# A nanobody against bacterial acylphosphatase

The nanobody covered a surface of bacterial acylphosphatase made up of a glycine-rich loop, the helix following it, a neighbouring strand and turn, and the C-terminal tail.

Target sequence: MMEEKTSPATGRIRKHVWYSGHVQGVGFRYTAHRLAQRYGVAGFVRNLRDGRVELVAEGQPSEVEAFLNAVSQAMAGYITHQETVCESPEGLTHFRIAY

Starting nanobody: EVQLVESGGGLVKPGGSLRLSCAASGFTFSRYDMAWFRQAPGKEREFVSAILRNGGTFYADSVKGRFTISRDNAKNSLYLQMNSLRAEDTAVYYCAADRSNGDDDDDGDEQPYWGQGTLVTVSS

Folding the sequences together gives this model.
Amino acid sequence: MMEEKTSPATGRIRKHVWYSGHVQGVGFRYTAHRLAQRYGVAGFVRNLRDGRVELVAEGQPSEVEAFLNAVSQAMAGYITHQETVCESPEGLTHFRIAY
Amino acid sequence: EVQLVESGGGLVKPGGSLRLSCAASGFTFSRYDMAWFRQAPGKEREFVSAILRNGGTFYADSVKGRFTISRDNAKNSLYLQMNSLRAEDTAVYYCAADRSNGDDDDDGDEQPYWGQGTLVTVSS
């Protein structure tokens, strides 16, 4: 059973994901941003210097899971590996593309 | 040297329109994804719209239906048509070019190229 780190006051979770593969230069960040608009999530997505894409999603567990599944499905052909860490929410309020 | 030069900003009344342009040089424009960001005073720079090298477009929800991004690869130019402008659209608008292009990947730089910005003010 995966341990989730939820805020006791809100029931929100934060998941931090790193995507590896041919993930930069393929519209990953913009696809993630578009998908985030359809779910109740906040966070950010950015390209890392080492060639990975970093993504953070905060929200209710069902919304975060649905959002991350949608990202994985849309970008499946580009992703070769991903790492996911559960973290305490920081209280983010919108989803943005970061640099 | 890469250059991105925005133009077309100005003062406009609510409900009005502006067309922003970004002239690019110093790189193979057709091989880059392009984007517009904006920054209002005291706020973080936020995503507005993007257009991929294959023509795919993306919009922030706050501008969808009002703004249209386009590119002209023959003129090395990026455009943003802004209609139905609102006070909340007041910001400096920046053109960005995605540097993570595979043609020149030995420098692996995650930072895009940025223009210097053009000011859009929406006010009565």

Numbering runs sequentially along each chain, without an antibody scheme. Initially, binder Phe47, Ala50, Leu52 and Phe58 gathered around target Tyr30, while binder Phe37, Pro112 and Trp114 met target Tyr99. All structures and outcomes here are computed predictions, untested by experiment.

## CDR3 along the helix and tail

The first round made D98K in CDR3, where the aspartate formed a salt bridge with target Arg29. The prediction was strongly unfavorable. No reliable pose emerged, plausibly because an attraction had become a repulsion between positive charges.

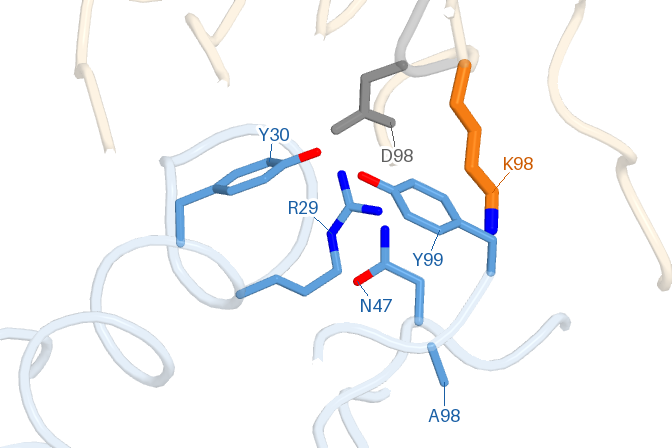
D98K near target Arg29, Asn47 and Tyr99, with the old side chain gray, the new one orange and target residues blue. Only one of the repeated predictions is pictured each time, with dashes for its possible hydrogen bonds; the description keeps to bonds found in a majority of the models.

D109S changed a CDR3 aspartate that had no persistent target contact. My read of the prediction was no real difference in affinity. Serine found no partner either, and the starting design remained the current lead.

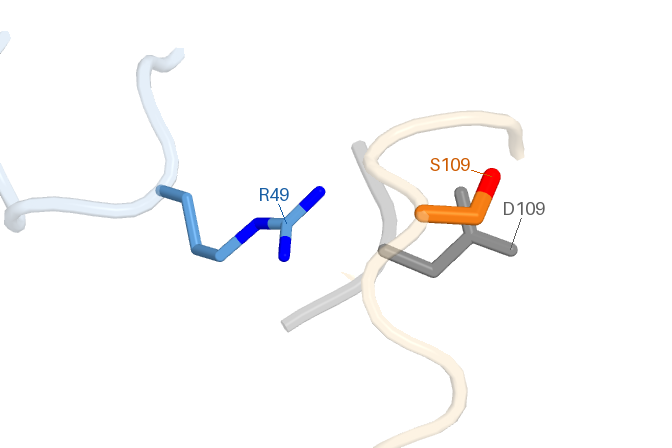
D109S near target Arg49, with the old binder laid onto the new pose.

P112S replaced the CDR3 proline resting against target Tyr99. Predicted binding improved greatly, and this became the current lead. Serine kept that contact, binder Ala96 joined it, and binder Asp98 gained a hydrogen bond to target Asn47. Binder Phe47 and Glu110 stopped packing against target His33 and Arg49, respectively. Removing proline's backbone constraint may have let CDR3 settle more favorably.

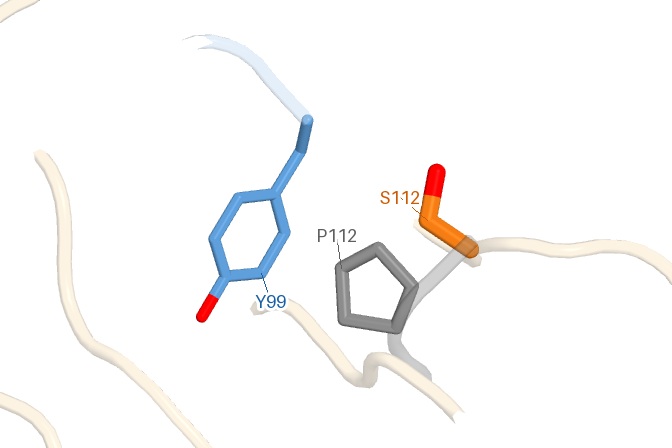
P112S beside target Tyr99.

## CDR2 at the start of the helix

L52F enlarged a CDR2 leucine that now lay against target Val26. The mutation sharply reduced modelled affinity. Phenylalanine sat against target Gly27 and Tyr30 instead, where its rigid ring was perhaps harder to accommodate.

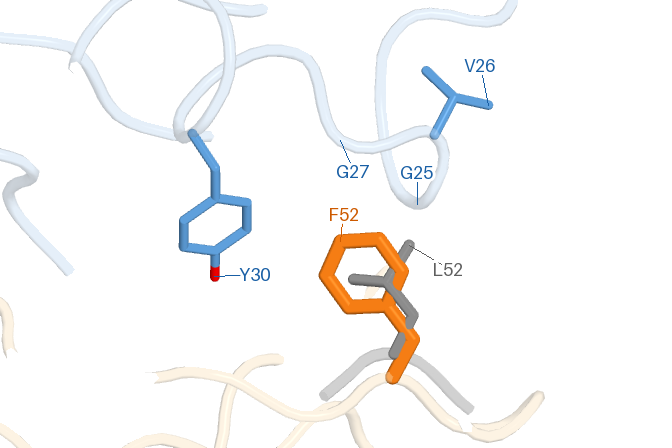
L52F beside target Val26, Gly27 and Tyr30.

## CDR3 between the loop and strand

D98Y replaced the binder aspartate that now engaged target Arg29, Asn47 and Tyr99. In predicted binding, the variant was far inferior to the current lead. It could not be placed with confidence, probably because a bulky neutral ring cannot replace a compact carboxylate beside arginine.

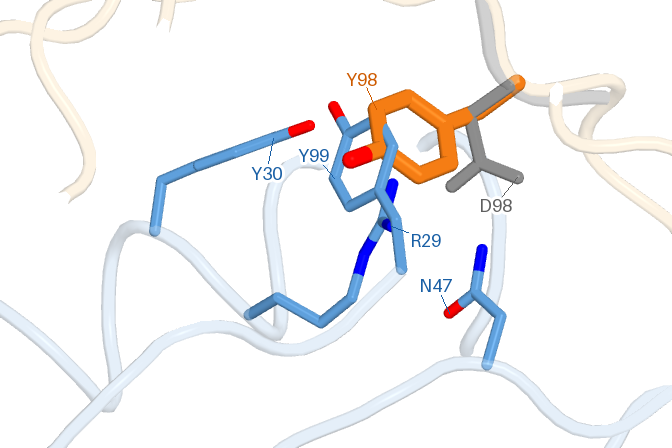
D98Y laid onto the earlier design's pose, near target Arg29, Asn47 and Tyr99.

S100L altered a binder serine that leaned on target Gln24 and hydrogen-bonded to its backbone. The result was weaker computed binding. Leucine only grazed that glutamine, and although binder Phe47 regained target His33, this apparently did not repay the lost hydrogen bond.

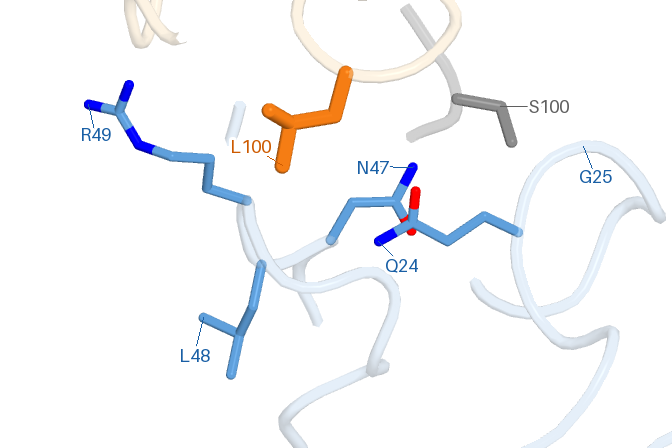
S100L near target Gln24, Gly25 and Asn47.

N101D put a charge on a binder asparagine that lay against target Arg49, hydrogen-bonded to that residue's backbone, and used its own backbone to bond to target Gln24. This was predicted to be highly unfavorable. Only the Gln24 bond survived. Aspartate lacks the amide's donor group, and its charge may have suited this already acidic CDR3 poorly.

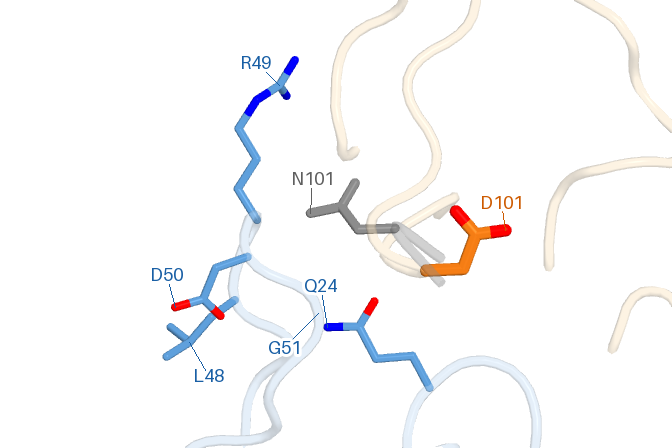
N101D near target Gln24, Arg49 and Asp50.

A97K lengthened a binder alanine that scarcely reached target Tyr99. I read the prediction as a large loss of affinity. Lysine made no closer contact, and while binder Arg99 gained packing against target Arg49, binder Asp98 lost its bond to target Asn47. The long side chain may have disturbed the base of CDR3.

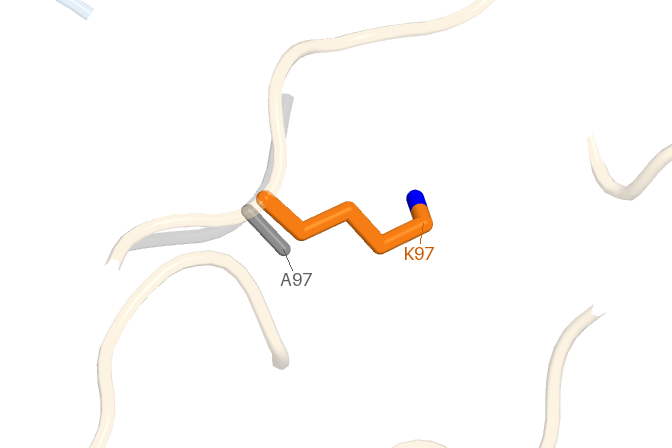
A97K, with no target residue close enough to draw.

D98W returned to the binder aspartate contacting target Arg29, Asn47 and Tyr99. Modelled binding deteriorated severely against the current lead. Again there was no dependable pose, suggesting that, like lysine and tyrosine, tryptophan could not stand in for a small acid.

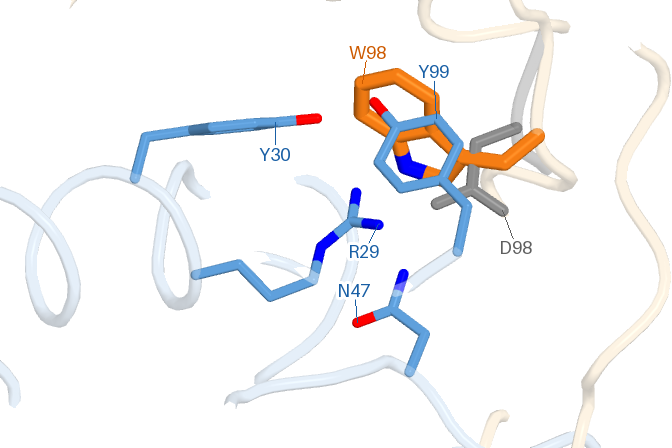
D98W laid onto the earlier design's pose, near target Arg29, Asn47 and Tyr99.

N101R revisited the binder asparagine between target Gln24 and Arg49. The mutation was neutral for predicted affinity and was not kept. Arginine preserved the backbone bond to target Gln24 and lay against target Arg49, with that packing perhaps offsetting the closeness of like charges.

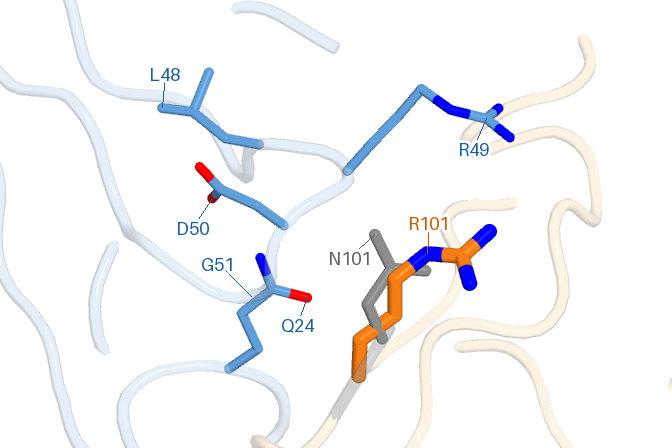
N101R near target Gln24, Arg49 and Asp50.

## CDR1 and CDR2 at the loop–helix junction

D33E added a methylene to a CDR1 aspartate that only brushed target Gly25. In predicted binding the variant was superior, and it became the current lead, retaining P112S. Glutamate formed a salt bridge with target Arg29 and hydrogen bonds to target Tyr30 and the Gly25 backbone. The backbone of binder Arg99 also bonded to target Asn47. The extra length apparently brought the carboxylate within reach of its partners.

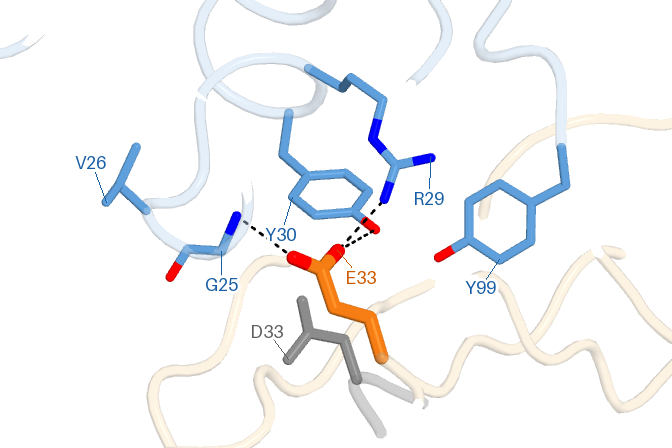
D33E near target Gly25, Arg29 and Tyr30.

E33H exchanged that glutamate, with its links to target Gly25, Arg29 and Tyr30, for histidine. This produced weaker modelled binding. Histidine held only Gly25, and the pose shifted. Binder Glu44, Phe47 and Phe58 picked up target Arg96, His33 and Thr31, respectively, while binder Ala35, Leu52 and Phe58 left target Tyr99, Val26 and Gly27. The new contacts seemingly could not make up for the carboxylate.

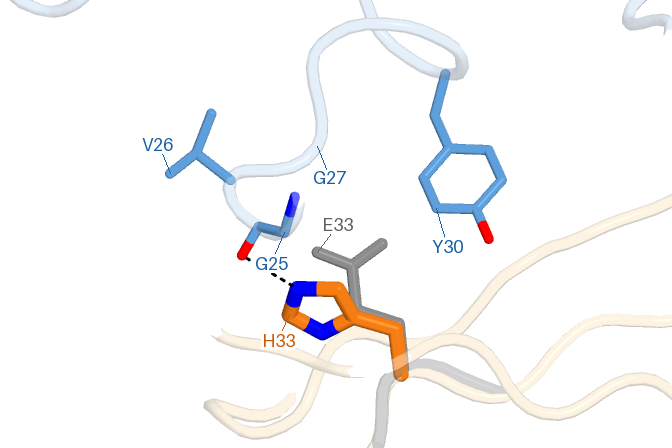
E33H near target Gly25 and Tyr30, with the old binder laid onto the new pose.

E33T put a short, branched residue in place of the same glutamate bridging target Gly25, Arg29 and Tyr30. The computed effect was very unfavorable. Threonine rested on target Tyr30 without any of those polar bonds, and the links from binder Ala35 to target Tyr99 and binder Arg99 to target Asn47 also went. Both reach and negative charge seemed to matter here.

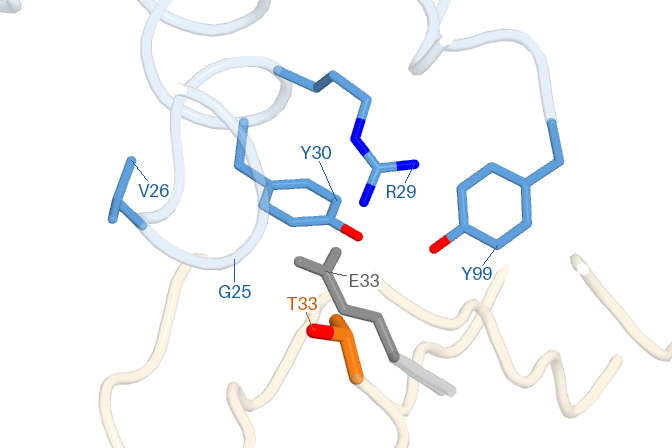
E33T near target Gly25, Arg29 and Tyr30.

L52A trimmed the CDR2 leucine, which by now covered target Val26, Gly27 and Tyr30. My reading was a predicted loss in affinity. Alanine merely skimmed target Gly25, binder Glu33 lost its bond there, and binder Phe37 left target Ile97, although binder Asp107 gained a salt bridge to target Arg49. Together with L52F, this suggested a site suited to a medium-sized aliphatic side chain.

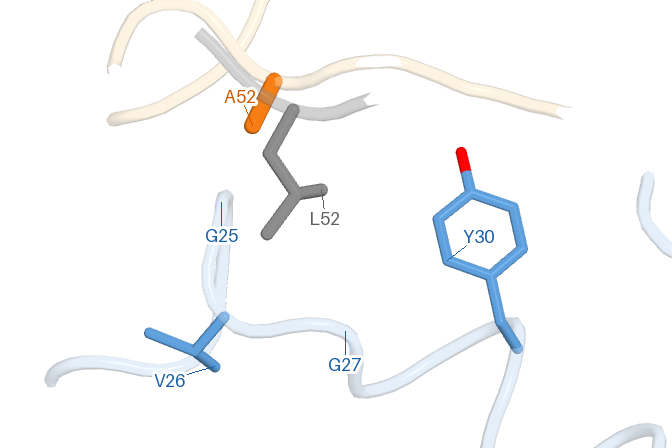
L52A beside target Gly25, Val26, Gly27 and Tyr30.

## CDR3 beside target Gln24

G102Y added a ring at a binder glycine in glancing contact with target Gln24 and Arg49. Predicted binding held steady, and the current lead stayed. Tyrosine hydrogen-bonded to the backbone of target His22, Val23 and Gln24 and lay against His22 and Gln24, while binder Asp106 paired with target Arg49. These added contacts did not explain the unchanged outcome.

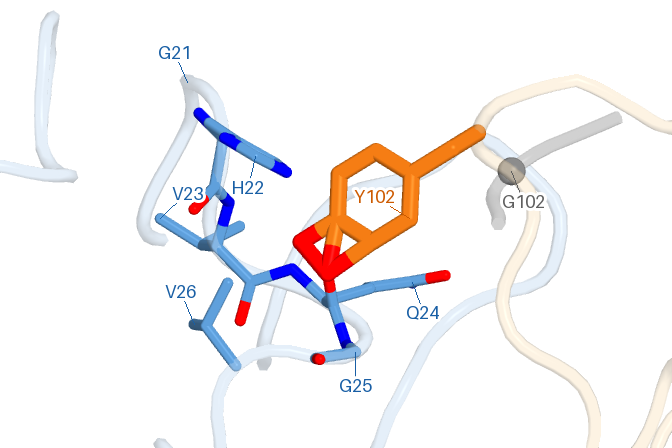
G102Y near target His22, Val23 and Gln24, with the old binder laid onto the new pose.

G102D placed an acid at the same glycine on the fringe of target Gln24 and Arg49. The mutation was neutral for computed affinity and was not carried forward. Aspartate made no lasting contact, as might be expected at the edge of an interface.

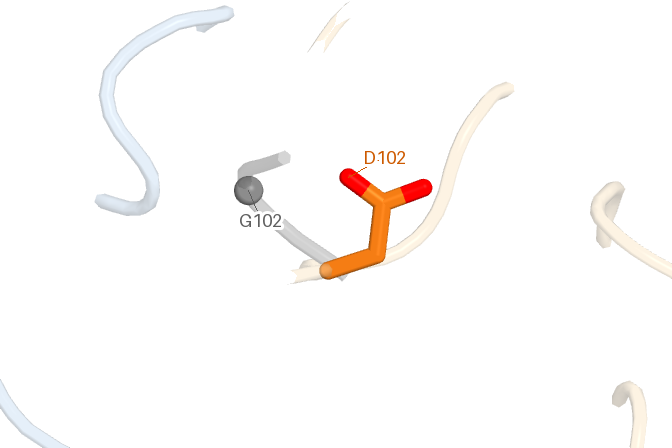
G102D, with the old binder laid onto the new pose and no target residue close enough to draw.

The next round, N101T, replaced a binder asparagine that now made only its backbone bond to target Gln24. Predicted binding was on par with the current lead, which was retained. Threonine hardly reached that glutamine, and binder Glu33 lost its bond to target Gly25, so neither bond appeared essential.

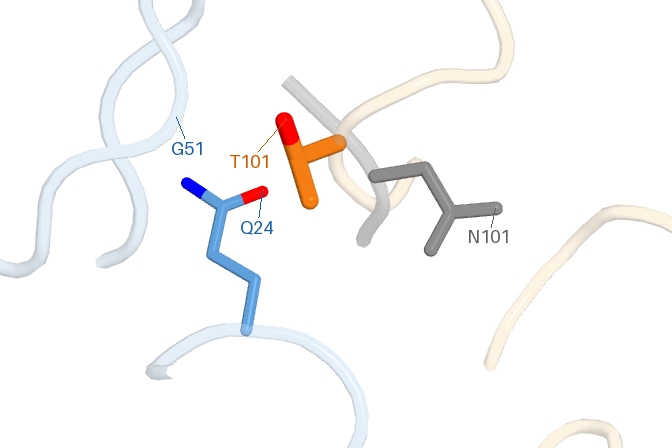
N101T near target Gln24 and Gly51.

## The whole interface

The best design was D33E+P112S, predicted to bind far better than the starting nanobody, with a confidently modelled interface.

Final sequence: EVQLVESGGGLVKPGGSLRLSCAASGFTFSRYEMAWFRQAPGKEREFVSAILRNGGTFYADSVKGRFTISRDNAKNSLYLQMNSLRAEDTAVYYCAADRSNGDDDDDGDEQSYWGQGTLVTVSS

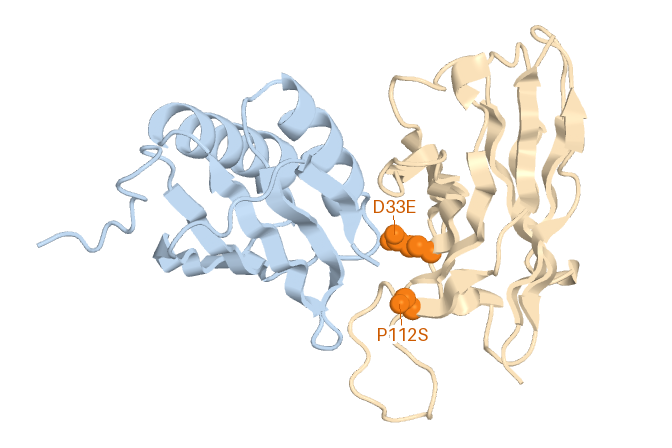
The final complex, with the target pale blue, the binder pale orange and the side chains of D33E+P112S as orange spheres.

The predictions favored two binder acids around target Arg29: aspartate at 98 and the longer glutamate at 33. They also favored leucine at binder 52 over the start of the helix, serine over leucine at 100, and serine over proline at 112. Binder Phe47, Ala50 and Phe58 surrounded target Tyr30, and binder Ala35, Phe37, Ala96 and Trp114 enclosed target Tyr99, though none of these was varied.

Binder positions 102 and 109 tolerated the changes tried without predicted benefit, as did 101 with arginine or threonine. The predictions argued against removing either acid facing target Arg29, putting alanine or phenylalanine at binder 52, or introducing lysine at 97 or aspartate at 101.